# Designing a minibinder for a DUF3718 domain-containing protein

A leucine projects from a helix of the target, a DUF3718 domain-containing protein from Alteromonadales, just ahead of a run of small alanines. An 80-residue minibinder covers this nonpolar patch and pairs its fourth strand with a neighboring target strand. All structures and binding effects described here are computed, not measured.

Target sequence: MKIRAALLSLFISSSALSGELVRGATIEEVANTASNLKVFYIKVKGGNGPCANRSIIFPASQAPSPEAYERAFSIALAAAASGKKIRAHNYIDDDCHGAGFIGMFSE

Starting binder: SSFDISKIDLSELKPDMTDEELIEFFSKLFSHVDDDYTLYFKDGKLIIETPNRVVEIEVTEQEDGSLFIRMRLIEEVEEQ

The two are predicted to dock like this:
Amino acid sequence: MKIRAALLSLFISSSALSGELVRGATIEEVANTASNLKVFYIKVKGGNGPCANRSIIFPASQAPSPEAYERAFSIALAAAASGKKIRAHNYIDDDCHGAGFIGMFSE
Amino acid sequence: SSFDISKIDLSELKPDMTDEELIEFFSKLFSHVDDDYTLYFKDGKLIIETPNRVVEIEVTEQEDGSLFIRMRLIEEVEEQ
Repeated sequence: MKIRAALLSLFISSSALSGELVRGATIEEVANTASNLKVFYIKVKGGNGPCANRSIIFPASQAPSPEAYERAFSIALAAAASGKKIRAHNYIDDDCHGAGFIGMFSE
Repeated sequence: SSFDISKIDLSELKPDMTDEELIEFFSKLFSHVDDDYTLYFKDGKLIIETPNRVVEIEVTEQEDGSLFIRMRLIEEVEEQ
């Protein structure tokens, strides 16, 4: 059955790129909320992806651990100050309000 | 310089820090990310200034003792 082979290819492709919200953007603003919920947001400029030029929200519940959440906030602060490009990822889907990861490029 | 996220400890940031203590904290946070920056206070807010960026930092204690931290890009010059 040729259909089964084609579906497997699409599945593997989807899994490799699932949840990438933005790549190659810079941060214009980052803050944790005033409500003392464990959540922060970034506002990004440029980049590619469904959340380019949007706000991306990082609930602590979406991070793999409390430590990963704190590291993500620290990376976001560093990227906002330096202007280095970032990428952001949602581990579950591509909702811009469910980010669990941010990475900063060295250049 | 390399960025080592494991060296960043936001728990050292406290609401009763002096202006000089805040400058020292953010200087450590950003020392390996950019070599050409100046940190100074303007109108009660900490400013990070590089050749092509001006970033404003607010640190405010909330009613429950937690800290609100906000960084906002104020000015940017695009490189050619």

Each mutant is made by editing the running best, initially the starting binder, and is compared with it.

## The helix face and the paired strand

The first mutant combines F to I at position 3, D to H at position 64 and M to R at position 71. It ranks far lower. The binder's M71 originally lies against target V30, L77 and A80, while its F3 touches target A78 and M104 and its D64 hydrogen-bonds to target N36. The mutant cannot be placed reliably. Burying arginine's charge among nonpolar residues is a plausible cause, though no edit is isolated.

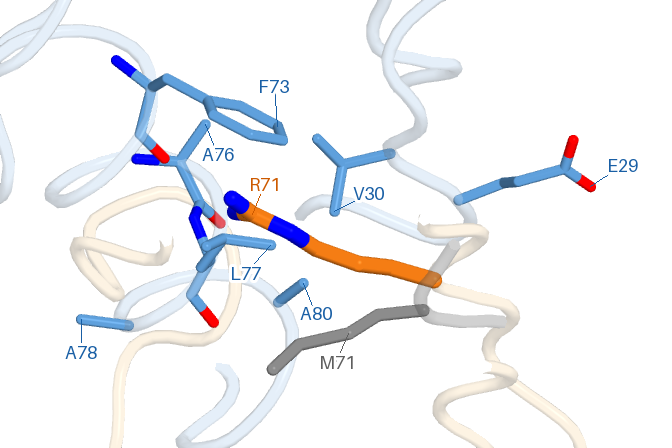
M to R at position 71, overlaid on the earlier pose, with the old side chain gray, the new one orange and target residues including V30, L77 and A80 blue. Here and below, any dashes link polar atoms that lie close in one sampled model; some don't hold up in repeat predictions, and the text doesn't count them.

With L to Y at position 10, R to H at position 53 and R to Y at position 70, computed binding goes down. Binder Y10 keeps leucine's contacts and adds a hydrogen bond to target S74. The shorter side chain at position 53 bonds to the target backbone at A81 instead of A80 and leaves G83. Position 70 trades its salt bridge with target E29 for a hydrogen bond. Losing either arginine could outweigh the gain.

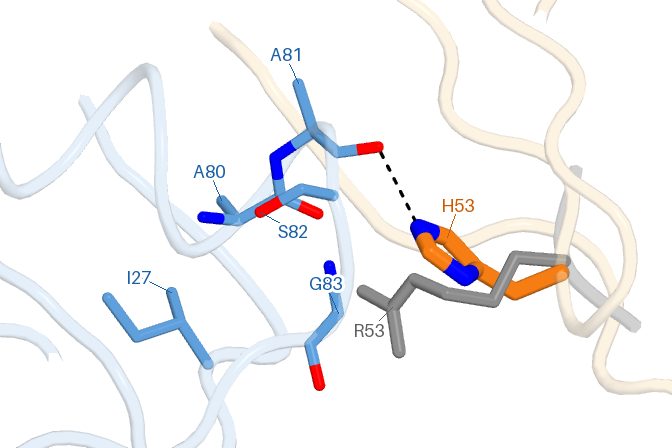
R to H at position 53, beside target A80, A81, S82 and G83.

Changing F to D at position 30, V to E at position 55 and L to E at position 73 is predicted to be severely damaging, and no dependable complex emerges. Binder F30 normally covers target L77, A78 and A81, and binder V55 also meets that last alanine. Carboxylates probably suit this greasy surface poorly, and the one at position 73 may repel target E28.

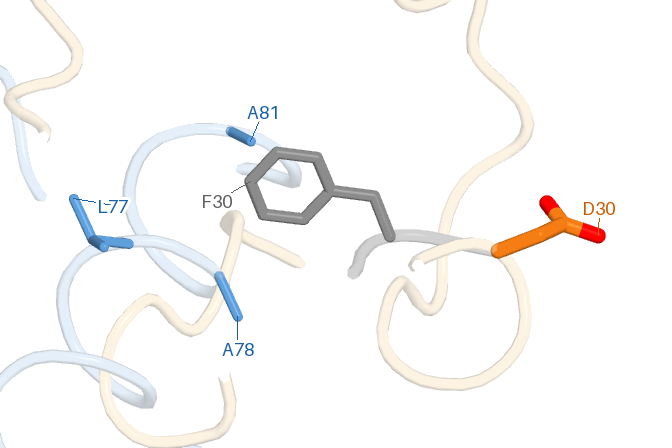
F to D at position 30, superimposed on the earlier pose near target L77, A78 and A81.

The combination of F to L at position 68, R to Y at position 70 and L to H at position 73 ranks about the same and is not kept. Position 68 stays on target N32 but exchanges A31 and A34 for T33. Binder H73 preserves the backbone hydrogen bond to target E28. Tyrosine again replaces the salt bridge to target E29 with a hydrogen bond, suggesting the bridge is dispensable.

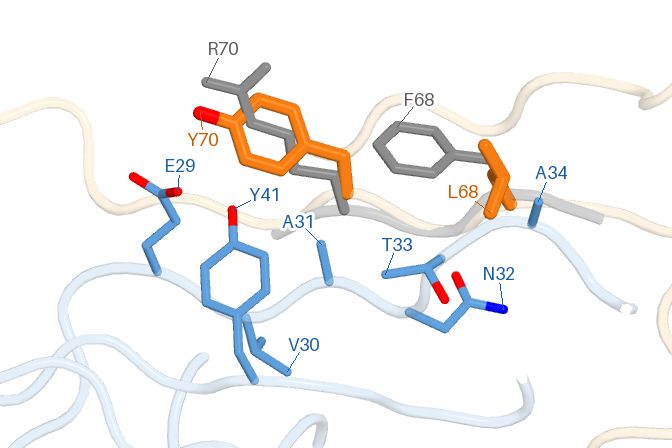
R to Y at position 70 and F to L at position 68, along target E29 through A34.

For Q to A at position 62, I to L at position 69 and R to Y at position 70, the predicted effect is negative. Binder A62 no longer reaches target A34. Position 69 keeps its backbone bonds to target N32, but its side chain moves from target F73 to L77. Because the tyrosine is tolerated in the previous mutant, the other edits are likelier causes.

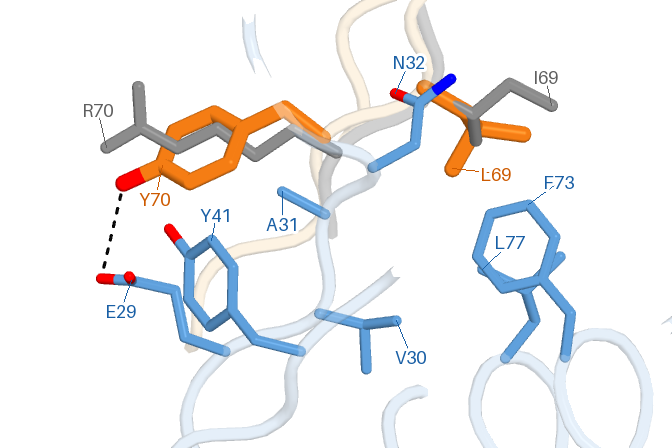
I to L at position 69 and R to Y at position 70, with target E29, N32, F73 and L77.

A mutant with R to T at position 53, S to L at position 66 and R to V at position 70 ranks much lower, and its placement is uncertain. Threonine is probably too short to reproduce the hydrogen bond from binder R53 to the backbone of target A80. Valine offers target E29 no polar partner, and the original serine has no lasting contact to lose.

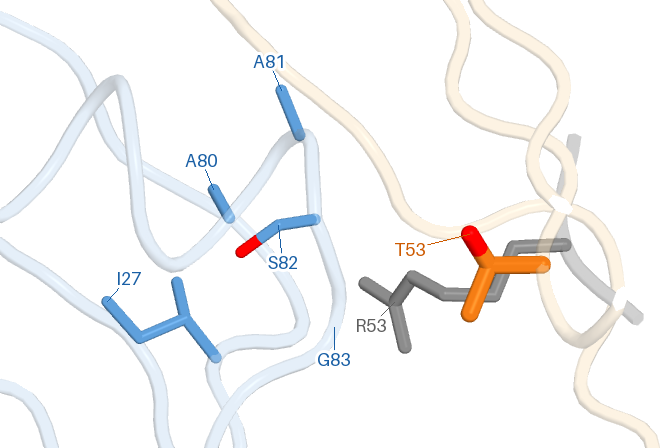
R to T at position 53, near target I27, A80 and G83.

## The target's tail and the helix rim

The edits S to E at position 2, F to I at position 3 and M to S at position 17 are predicted to be advantageous, and this mutant becomes the running best. Binder E2 forms a salt bridge with target R87 and touches F105, where serine has no regular partner. Position 3 leaves target A78 to lie along K84, M104, F105 and S106, pairing its backbone with that of M104. Binder S1 likewise pairs with target S106. Position 17 stays off the target, so the fastened N-terminus seems the best explanation.

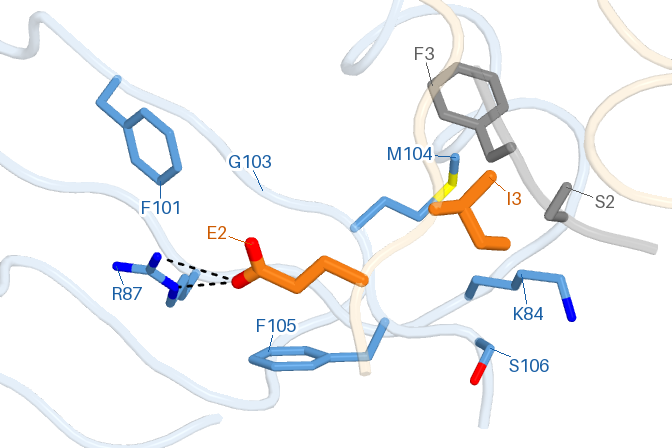
F to I at position 3 and S to E at position 2, with the old binder overlaid on the new pose beside target R87, M104 and F105.

After I to L at position 5, V to S at position 33 and E to N at position 76, computed binding is essentially unchanged, and the running best stands. Position 5 keeps target I75 and swaps S74 for M104. Serine only grazes target K84, whereas valine rests on S82, K84 and M104. The salt bridge from position 76 to target K45 also disappears, so these rim contacts appear to matter little.

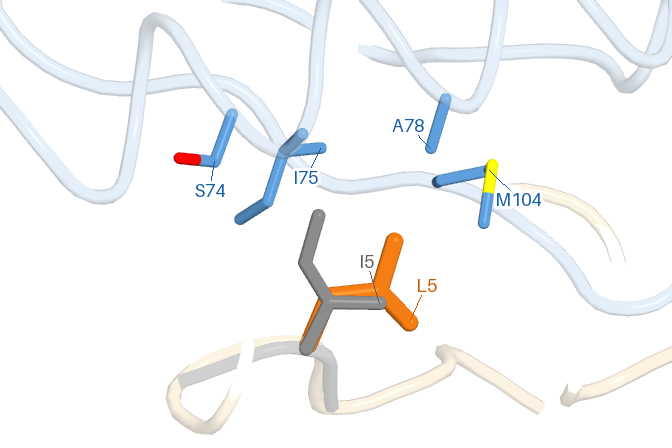
I to L at position 5, among target S74, I75, A78 and M104.

With R to I at position 53, M to W at position 71 and L to Y at position 73, computed binding goes down sharply, leaving no trustworthy arrangement to inspect. Isoleucine's side chain cannot replace arginine's hydrogen bonds to the target backbone at I27 and A80. Tryptophan may also be too bulky for the space between target V30, L77 and A80.

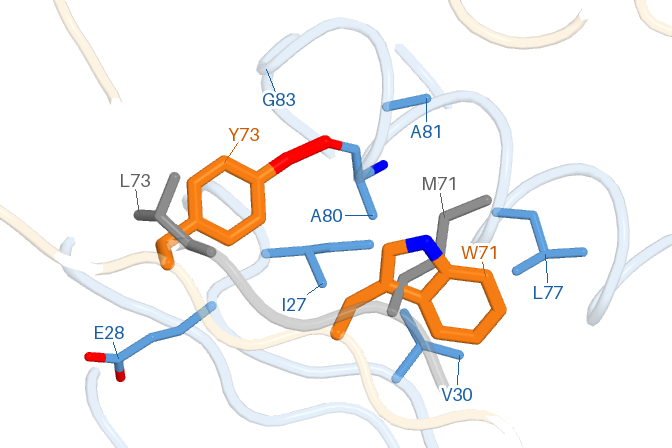
M to W at position 71 and L to Y at position 73, facing target E28, V30, L77 and A80.

The single edit K to N at position 7 ranks higher and is carried forward. Neither residue holds a contact with the target from this binder loop, so the contacts do not explain the gain.

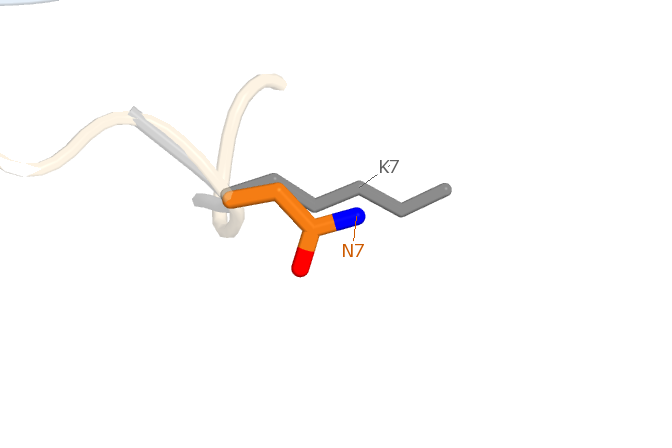
K to N at position 7, with no target residue near enough to draw.

For D to I at position 34, E to K at position 63 and M to L at position 71, the predicted effect is positive, and all three join the running best. Unlike the aspartate, binder I34 settles against target A81 and S82. Binder L71 retains target L77 and A80 and the backbone bond to V30, though its side chain leaves V30 and A81. Position 63 remains out of contact. Extra nonpolar cover at the helix end may help, but the edits are not tested separately.

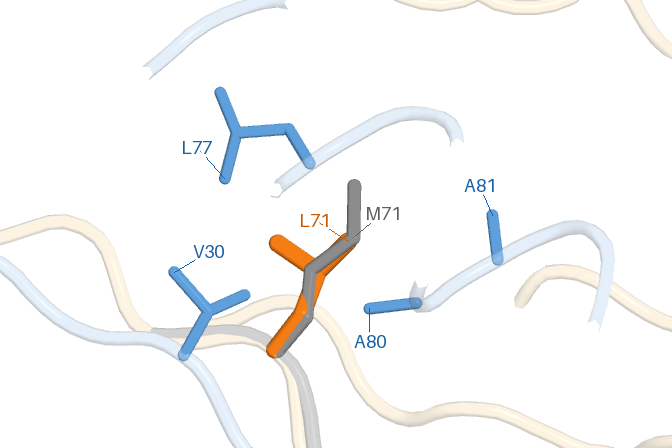
M to L at position 71, surrounded by target V30, L77, A80 and A81.

## The binder's N-terminal loop and fourth strand

Together, E to Y at position 2, D to I at position 4 and I to R at position 69 have a strongly negative predicted effect. The salt bridge from binder E2 to target R87 becomes a hydrogen bond, and the one from binder D4 to target R71 vanishes. Position 69 still pairs with the backbone of target N32 but loses F73. Both lost charge pairing and lost nonpolar contact may contribute.

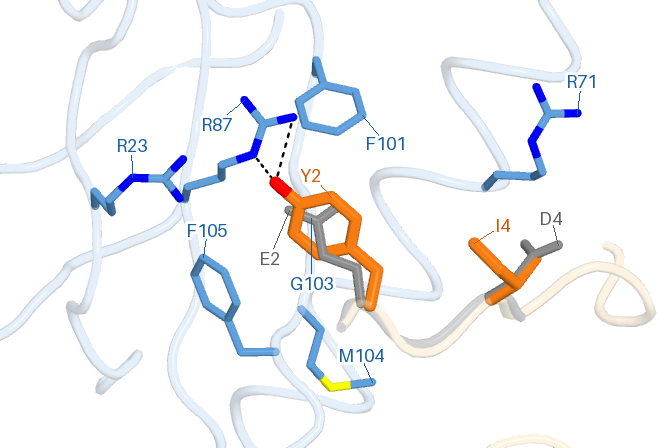
E to Y at position 2 and D to I at position 4, with target R71, R87 and F105.

The mutant carrying S to H at position 1, I to L at position 5 and R to N at position 72 ranks lower. Histidine keeps the backbone pairing with target S106 but drops serine's other hydrogen bonds to it. Binder N72 only brushes target E28 and E29, whereas arginine lies against E29. Binder L5 adds target S74, while the bridge from binder D4 to target R71 is lost.

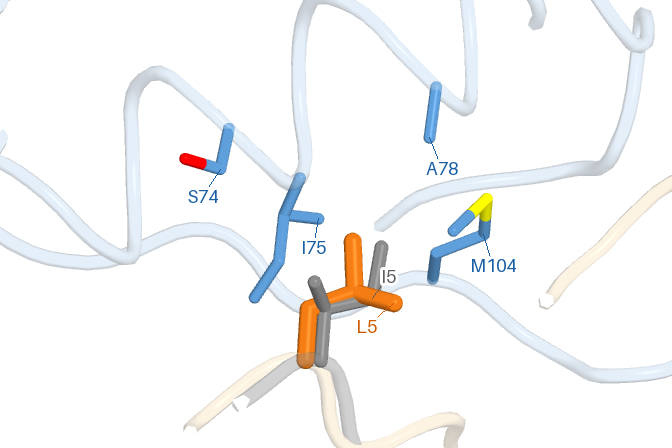
I to L at position 5, next to target S74 and I75.

Making I to L at position 5, L to M at position 10 and V to I at position 54 is predicted to be tolerated, with no real change, and the running best stays. Binder M10 keeps target E70 and F73, reaches L77 and gains a hydrogen bond from its backbone to E70. Position 54 makes no sustained contact, and binder D4 again loses target R71. Added contacts need not improve the prediction.

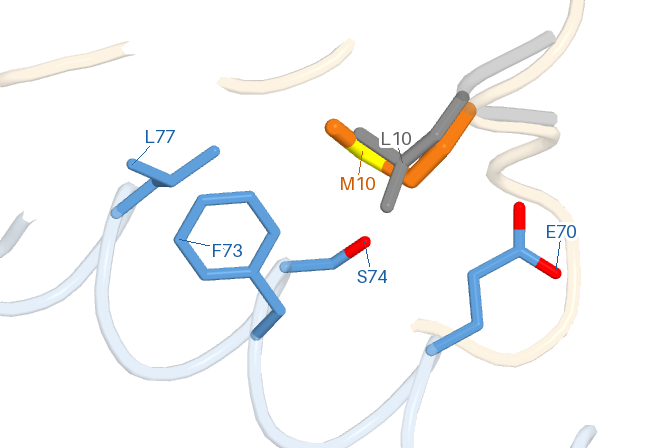
L to M at position 10, near target E70, F73 and L77.

With I to R at position 5, R to H at position 72 and L to G at position 73, the design ranks far lower. Position 5 gives up target I75, while histidine still touches target E29. Glycine keeps the backbone bond to target E28 but has no side chain to rest on it. Lost nonpolar contact and a more flexible strand are both plausible causes.

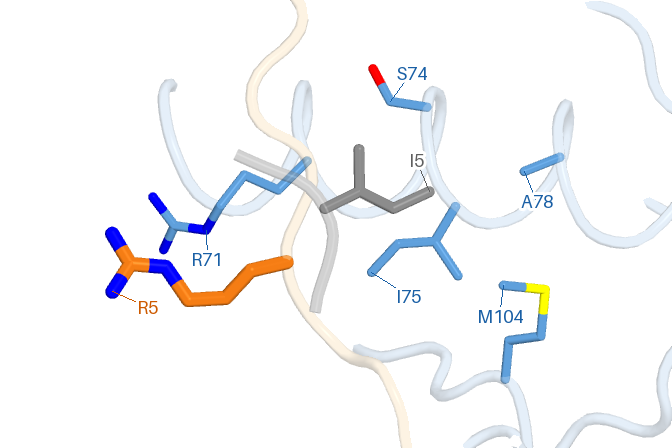
I to R at position 5, with target R71, S74 and I75.

On its own, I to L at position 5 leaves computed binding about level and is not adopted. Leucine keeps target I75 and adds S74, while binder D4 loses its bridge to target R71. This suggests that the earlier drop involving positions 1, 5 and 72 owes more to the histidine or the asparagine.

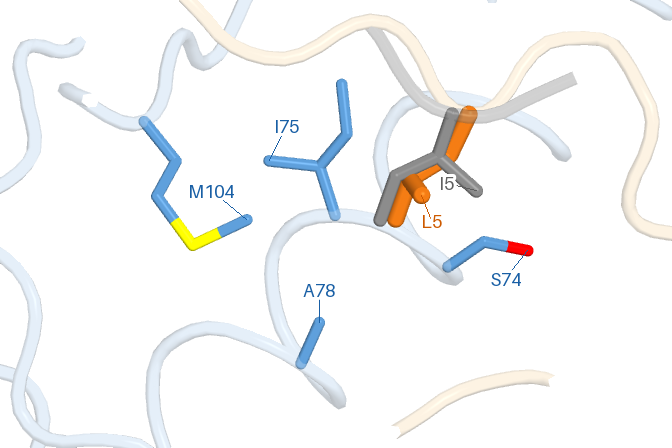
I to L at position 5, beside target S74, I75, A78 and M104.

## The whole interface

The best design ranks far higher than the start and has a confidently predicted interface. It carries the new binder residues E2, I3, N7, S17, I34, K63 and L71.

Final binder: SEIDISNIDLSELKPDSTDEELIEFFSKLFSHVIDDYTLYFKDGKLIIETPNRVVEIEVTEQKDGSLFIRLRLIEEVEEQ

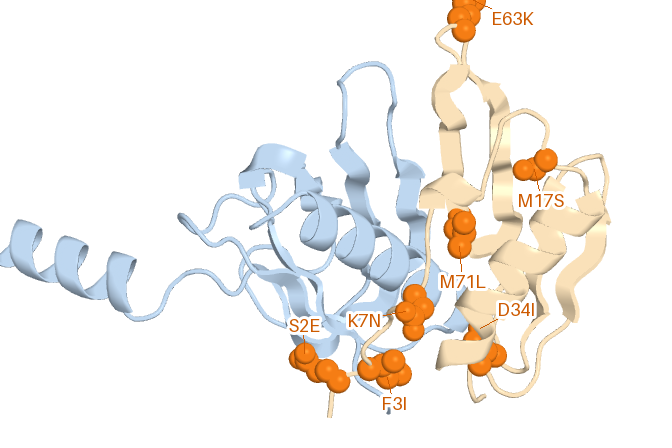
The final complex, with the target pale blue, the binder pale orange and side chains that differ from the start as orange spheres.

The predictions favor a binder strand paired with target E28, V30 and N32, presenting medium-sized nonpolar side chains to the helix: isoleucine at position 69 for target F73, and leucine or methionine at position 71 for target L77 and A80. Binder F30 and I34 cover the alanine-rich surface, and the long binder R53 hydrogen-bonds to the target backbone. At the N-terminus, the favored arrangement has serine at position 1 bonded to target S106, glutamate at position 2 facing target R87, and isoleucine at position 3 along the target's tail. Asparagine at position 7 is favored for reasons the contacts do not show.

Most of the evidence comes from combined edits, but it argues against charge at binder positions 5, 30, 55, 69 and 71, tryptophan at 71, glycine or glutamate at 73, and shorter replacements for binder R53.